# Fitting a nanobody to the helices of a coiled-coil protein

A lone glycine, with no side chain to cover the backbone, sits amid the glutamates, arginines and scattered hydrophobic residues of this helical site. The target is a coiled coil domain-containing protein from a Deltaproteobacteria bacterium, and the binder is a nanobody (VHH) of 118 residues.

Target sequence: MLRKAYLKKLESRLEDWVDEISRIRGEAEKAKADMKITYREQLEVLRSRQERALERIRELRDAGAGNWGKFKSSAEGAVEDLKKAVEDAIAKLRKSA

Starting nanobody: QVQLVQSGGGLVQAGGSLRLSCAASVRFVSIRAMGWYRQAPGKQRELVADISLVGSTNYADSGKGRFTISRDNAKNTVYLQMNRLKPEDTAVYYCHAAWGYKGRGEAWGQGTQVTVSS

The two are predicted to dock like this:
Amino acid sequence: MLRKAYLKKLESRLEDWVDEISRIRGEAEKAKADMKITYREQLEVLRSRQERALERIRELRDAGAGNWGKFKSSAEGAVEDLKKAVEDAIAKLRKSA
Amino acid sequence: QVQLVQSGGGLVQAGGSLRLSCAASVRFVSIRAMGWYRQAPGKQRELVADISLVGSTNYADSGKGRFTISRDNAKNTVYLQMNRLKPEDTAVYYCHAAWGYKGRGEAWGQGTQVTVSS
Repeated sequence: MLRKAYLKKLESRLEDWVDEISRIRGEAEKAKADMKITYREQLEVLRSRQERALERIRELRDAGAGNWGKFKSSAEGAVEDLKKAVEDAIAKLRKSA
Repeated sequence: QVQLVQSGGGLVQAGGSLRLSCAASVRFVSIRAMGWYRQAPGKQRELVADISLVGSTNYADSGKGRFTISRDNAKNTVYLQMNRLKPEDTAVYYCHAAWGYKGRGEAWGQGTQVTVSS
């Protein structure tokens, strides 16, 4: 897989998880008062992980051939961490309901 | 709903520079790609440049080498730096954003006139 094509695939994965975060924000808007703080706490975790994943993908975008593999692994890890954070937030919000 | 508010157009002499800005007002949606299109009288709206969420850029041939697109994700704002402007660059410039699920939502700014005099 060409490096540019792989980068686009990884960007698309990030964007799909960012869509899930937007869905959770919409849920927070409709949430009962007793859940508002829980949603805010979870959304802050997700915002932090999203920022980290964006940064690692930007580093991969700017990487040269000689260090591509290092940045690829780091960016993949950050997107995977974001995925797990979204899944954990959904589970925690369900338990608190 | 995404609302795009543009600024920065105007009148400039050939060879001059302008910087366009466009800020997205968003609440509960993700913004994916942002970019700029332009439309001259009697012509179809055409892509000038776009930029992905991670900063990957794409430029139309007409402005390549003279125009630079950039993005500030914290402000949901996209910029177009236009250098060495030519009369042929005269057009209404429109900000564009792809948003929501799979980028299927679309939003346009109000348009700003760029006029390049010889």

Every structure here is predicted, and every verdict on binding is computed from those structures rather than measured. Residues are numbered sequentially along each chain, without an antibody numbering scheme. Each step mutates the running best nanobody and is compared with it.

## CDR1, CDR3 and the charged helix

Step 1. What happens when the binder's CDR1 loop takes the mutation R32N?

Result: Predicted binding is far weaker, and the starting design stays. The binder's R32 lies against target E15, hydrogen-bonds to its backbone and forms salt bridges with target E15, D16 and D19. With asparagine, the model cannot place the nanobody reliably. This short, neutral amide probably offers too little to replace arginine on the acidic patch.

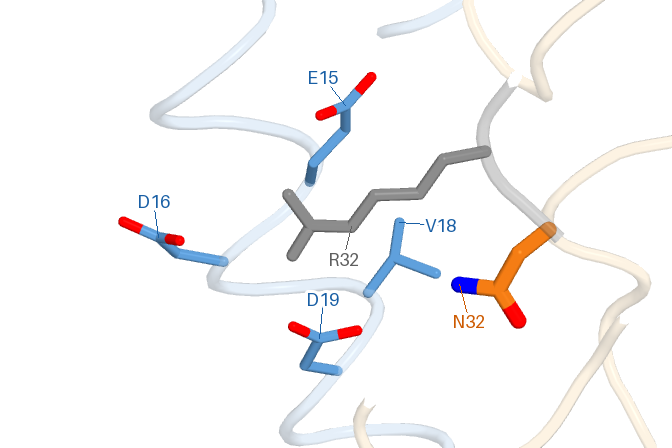
R32N beside target E15, D16, V18 and D19, with the old side chain in gray, the new one in orange and target residues in blue. Throughout, dashed lines are the polar contacts of just the one model drawn; some don't hold up in repeat predictions, and the text doesn't count them.

Step 2. How does F28R, also in CDR1, fare?

Result: The mutation is predicted to be deleterious and is dropped. The binder's F28 rests on target R25, G26 and E29, whereas the arginine variant has no dependable docking position. The glycine and the aliphatic stems of its neighbors plausibly form a shallow seat that suits a nonpolar group.

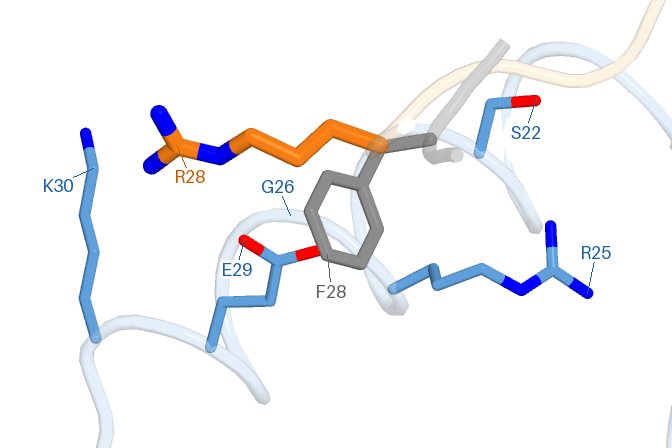
F28R with target S22, R25, G26, E29 and K30.

Step 3. What does G100S do in CDR3?

Result: This variant is less likely to bind, by the model, so glycine stays. The binder's G100 only grazes target D19, and the placement of the serine variant is uncertain. So faint a contact explains little, although the loop may need glycine's small size or backbone freedom.

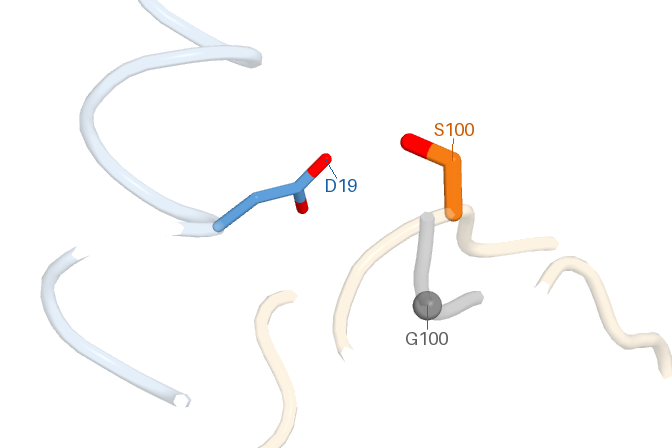
G100S near target D19, with the variant laid onto the earlier design's pose.

Step 4. What about lysine in CDR1, as F28K?

Result: Predicted binding is weaker, and F28 is retained. The ring that covered target R25, G26 and E29 is gone, and no trustworthy complex emerges. Lysine and arginine could each pair with E29 in principle, so their shared outcome suggests that nonpolar packing is worth more here than a positive charge.

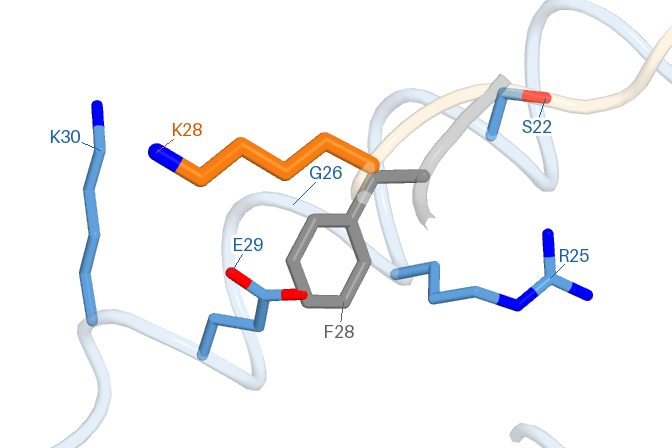
F28K among target S22, R25, G26, E29 and K30.

Step 5. How does the design respond to K102N in CDR3?

Result: The change is predicted to diminish binding and is set aside. The binder's K102 forms a salt bridge with target D16, while its backbone hydrogen-bonds to target D19. The variant's orientation is unresolved, but asparagine cannot form a salt bridge, which may account for the loss.

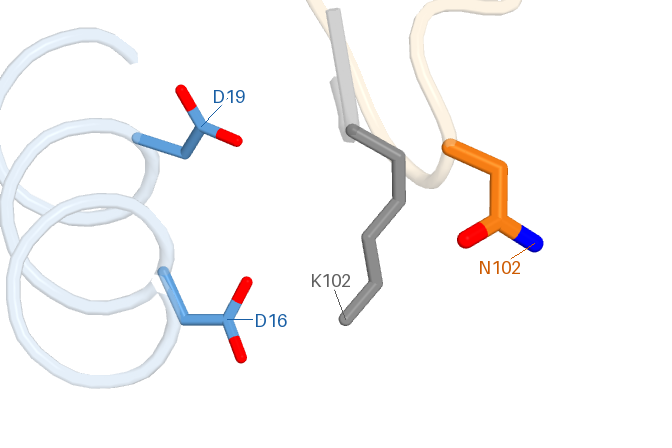
K102N beside target D16 and D19.

Step 6. And if K102E reverses the charge at that position?

Result: This too is predicted to be deleterious, so lysine remains. The model settles on no reliable arrangement. An acid replaces the binder residue that paired with target D16 and lay by D19, making repulsion a reasonable inference.

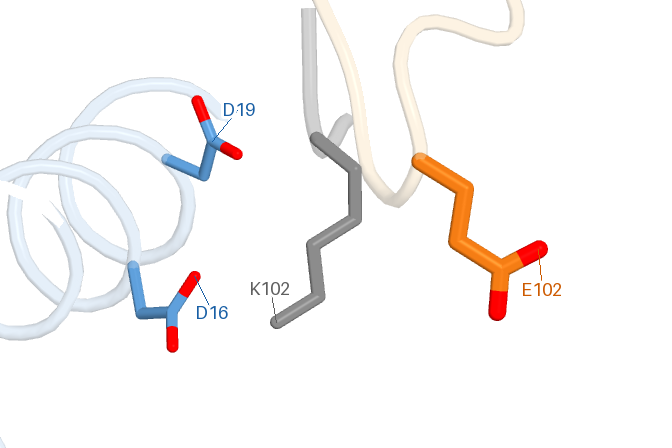
K102E beside target D16 and D19.

Step 7. What follows from A98G in CDR3?

Result: The mutation is predicted to be neutral and is not carried forward. Neither alanine nor glycine keeps a consistent contact with the target. Elsewhere, binder S30 comes to rest against target V18, with no evident net benefit.

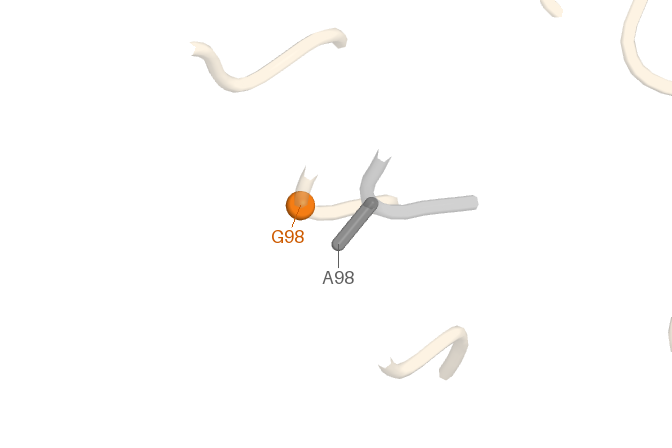
A98G, with no target residue close enough to be drawn.

## CDR2 and the other loops along the acidic stretch

Step 8. What is the effect of V54K/S56W in CDR2?

Result: The pair is predicted to diminish binding sharply, leaving the starting design as the running best. The binder's V54 nestles against target E11, L54 and I57, with a backbone hydrogen bond to target R61, and binder S56 hydrogen-bonds to E11. The double mutant cannot be positioned with any certainty. A long, charged lysine and a bulky tryptophan may crowd this corner, but their effects cannot be separated.

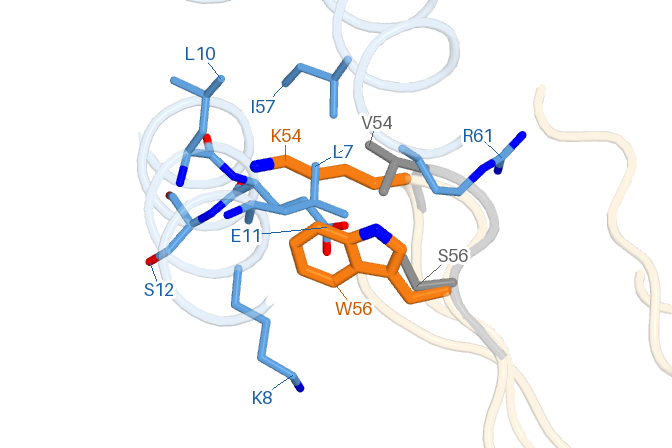
V54K/S56W laid onto the earlier design's pose, with target residues including L7, E11, I57 and R61.

Step 9. How does R32H/Y101P, spanning CDR1 and CDR3, turn out?

Result: The modelled interface improves, and this becomes the running best. The binder's H32 lies against target E15 and hydrogen-bonds to D19, without arginine's salt bridges. Binder Y101 only brushed target D19 and R23, and P101 just brushes D19.

Other contacts shift as well. Binder S30 moves its hydrogen bond from target D19 to S22, binder L53 meets target L14, and the backbone of binder G55 bonds to target R61. Binder K102 loses its salt bridge with target D16, so that pairing is dispensable in this setting. Histidine may fit more compactly, or proline may stiffen CDR3, but neither can be credited alone.

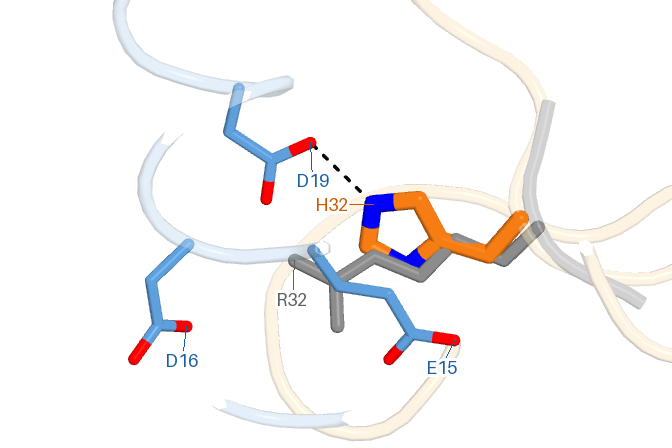
R32H with target E15, D16 and D19.

## CDR1 around target S22, R25 and E29

Step 10. What comes of exchanging a ring for a branched chain with F28I?

Result: Predicted binding is stronger, and I28 joins the running best. Like phenylalanine, it sits on target G26 and E29, but its backbone now hydrogen-bonds to target S22 and R25. Binder S30 also gains a hydrogen bond to R25. A smaller side chain that is still hydrophobic appears to let the loop settle closer to the helix.

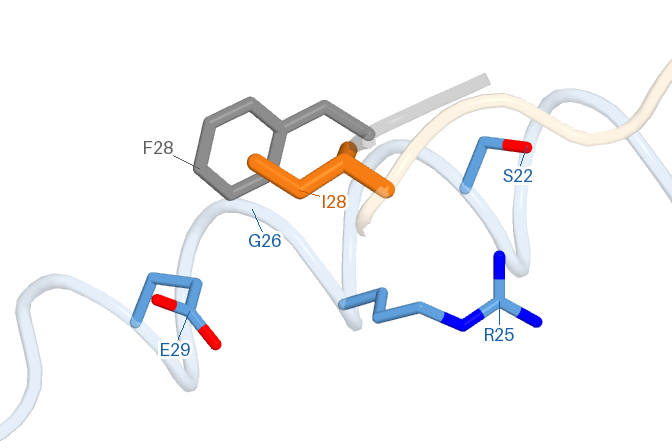
F28I with target S22, R25, G26 and E29.

Step 11. What does the neighboring mutation R27S do?

Result: The modelled interface deteriorates severely, so R27 is kept. This binder arginine forms a salt bridge with target E29, while serine makes no lasting contact. Binder I28 also loses its backbone bonds to target S22 and R25 and its packing against G26. A new backbone hydrogen bond from binder V29 to target Q50 does not compensate. The salt bridge seems to hold this part of CDR1 in place.

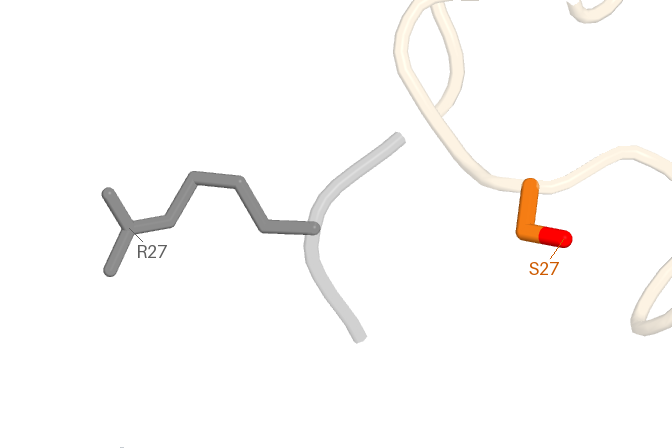
R27S with the old binder laid onto the new pose and no target residue near enough to be drawn.

Step 12. What difference does an added methyl group make in S30T?

Result: It is predicted to boost binding, and T30 is carried forward. Both residues touch target V18 and bond through their backbone to target S22. Threonine lacks serine's side-chain hydrogen bonds to target S22 and R25, and binder L53 loses contact with target L14. The contacts therefore do not explain the gain, though a branched side chain might fit more snugly against V18 or steady the loop.

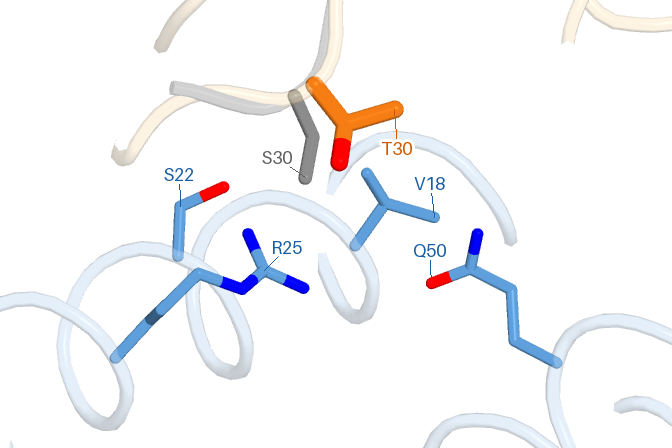
S30T with target V18, S22, R25 and Q50.

## Across the CDR2 and CDR1 footprint

Step 13. How does CDR2 respond to V54T/S56H?

Result: The design is less likely to bind, by the model, and neither mutation is kept. Binder T54 preserves valine's packing against target E11 and I57 and the backbone bond to R61, and adds a hydrogen bond to E11. Binder H56 loses serine's hydrogen bond to E11 and merely skims E11 and R61. The cost could come from that loss, from a polar group beside target I57, or from both.

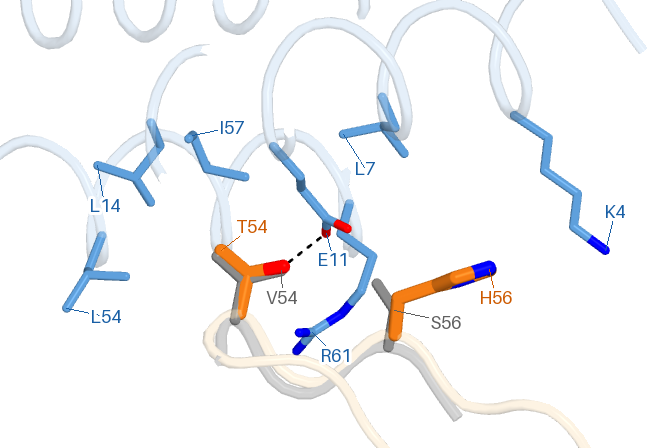
V54T/S56H with target residues including E11, L54, I57 and R61.

Step 14. What happens with H32Y in CDR1?

Result: The mutation is predicted to be strongly deleterious, and histidine stays. Binder H32 leans on target E15 and hydrogen-bonds to D19, but the tyrosine variant yields no credible binding geometry. Since asparagine also fares badly, hydrogen-bonding ability alone seems insufficient. Tyrosine may be too large and rigid for a space that accepts compact histidine or flexible arginine.

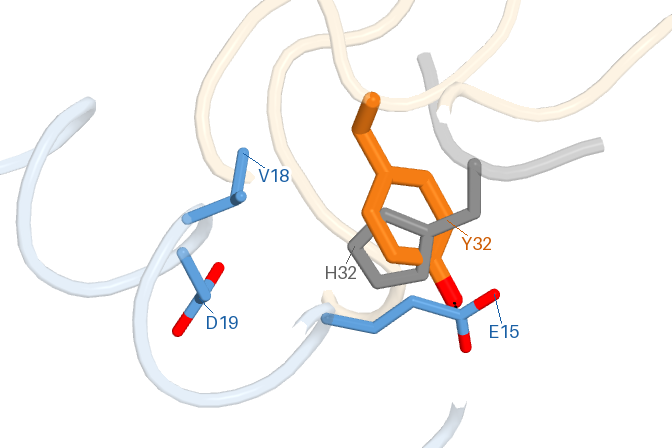
H32Y beside target E15, V18 and D19.

Step 15. What does an acid do in CDR1, with I28D?

Result: Predicted binding is much weaker, so I28 remains. Isoleucine covers target R25, G26 and E29 and bonds through its backbone to R25, while aspartate hardly reaches target S22 and G26. The salt bridge from binder R27 to target E29 disappears too. New hydrogen bonds from binder T30 to target S22 and from binder H32 to target E15 do not offset this. Charges of both signs have now done poorly here, supporting the idea of a nonpolar seat.

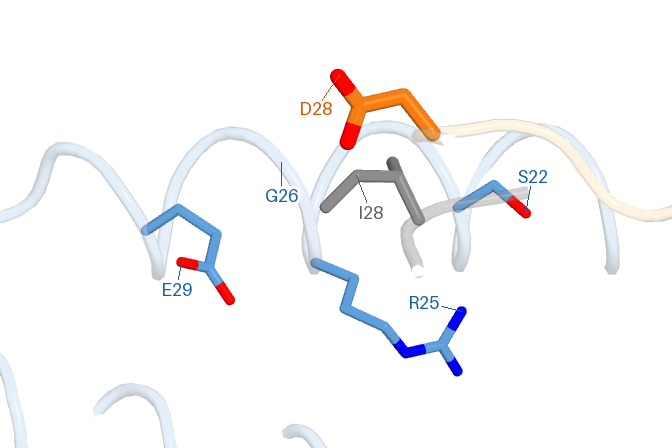
I28D with target S22, R25, G26 and E29.

Step 16. How does V54A in CDR2 compare?

Result: The mutation is predicted to be beneficial and enters the running best. Alanine keeps valine's contacts, lying against target E11 and I57 with its backbone bonded to target R61. The contacts offer no explanation, but a smaller side chain may achieve the same fit with less crowding.

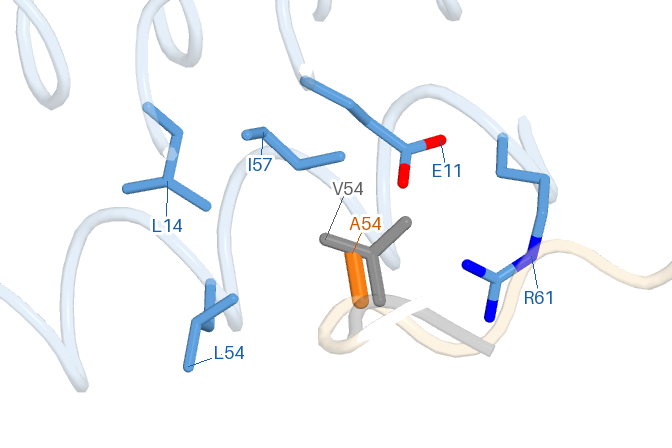
V54A with target E11, L14, L54, I57 and R61.

Step 17. What is the outcome of R27K, which trades one basic CDR1 residue for another?

Result: Predicted binding is about the same, and the running best keeps R27. Lysine gives up the salt bridge with target E29 and only lightly touches target R25, while binder I28 picks up a backbone hydrogen bond to target S22. This qualifies the lesson of R27S: a long, positive side chain may matter more than that particular salt bridge.

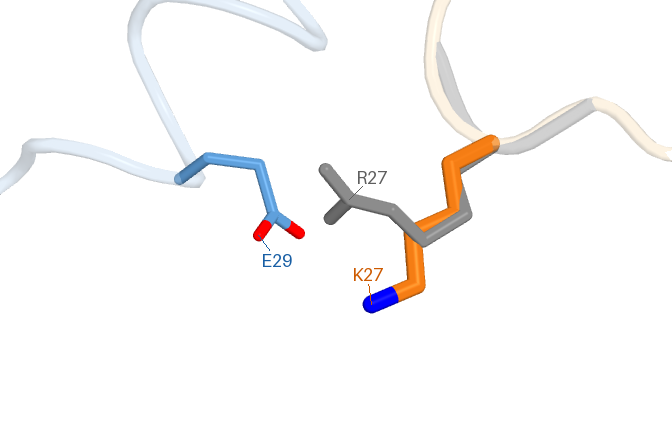
R27K near target E29.

## The whole interface

The overall best design comes from step 16 and carries F28I/S30T/R32H/V54A/Y101P. Its predicted binding is far stronger than that of the starting nanobody, and its interface is modelled with confidence.

Final nanobody: QVQLVQSGGGLVQAGGSLRLSCAASVRIVTIHAMGWYRQAPGKQRELVADISLAGSTNYADSGKGRFTISRDNAKNTVYLQMNRLKPEDTAVYYCHAAWGPKGRGEAWGQGTQVTVSS

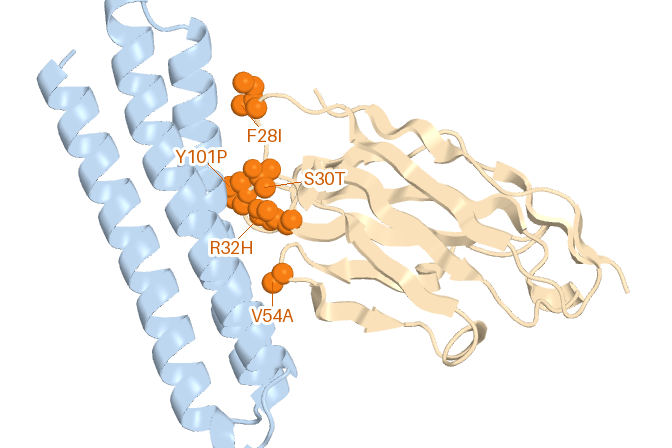
The final complex, with the target in pale blue, the binder in pale orange and the side chains that differ from the start as orange spheres.

The predictions favor an interface carried by CDR1 and CDR2. In CDR1, they prefer a long, basic side chain at binder position 27, where arginine pairs with target E29, and a hydrophobic one at 28, where isoleucine covers target R25, G26 and E29. Threonine suits binder position 30, beside target V18 and S22. At binder position 32, histidine meets target E15 and D19, although its advantage is seen only together with proline at 101.

In CDR2, the predictions favor small residues around binder L53, which lies against target V18 and L54. Alanine at binder position 54 fits against target E11 and I57 while its backbone bonds to R61, and binder S52 and S56 offer their hydroxyls to E11.

The modelled outcomes argue against serine at binder position 27, a charge at 28, asparagine or tyrosine at 32, and bulkier or more polar pairs at 54 and 56. In CDR3, judged on the starting design, they favor keeping G100 and a positive residue at 102. Although this target is rich in charge, its predicted preference is for close-fitting side chains and backbone hydrogen bonds, with positive charge at selected positions.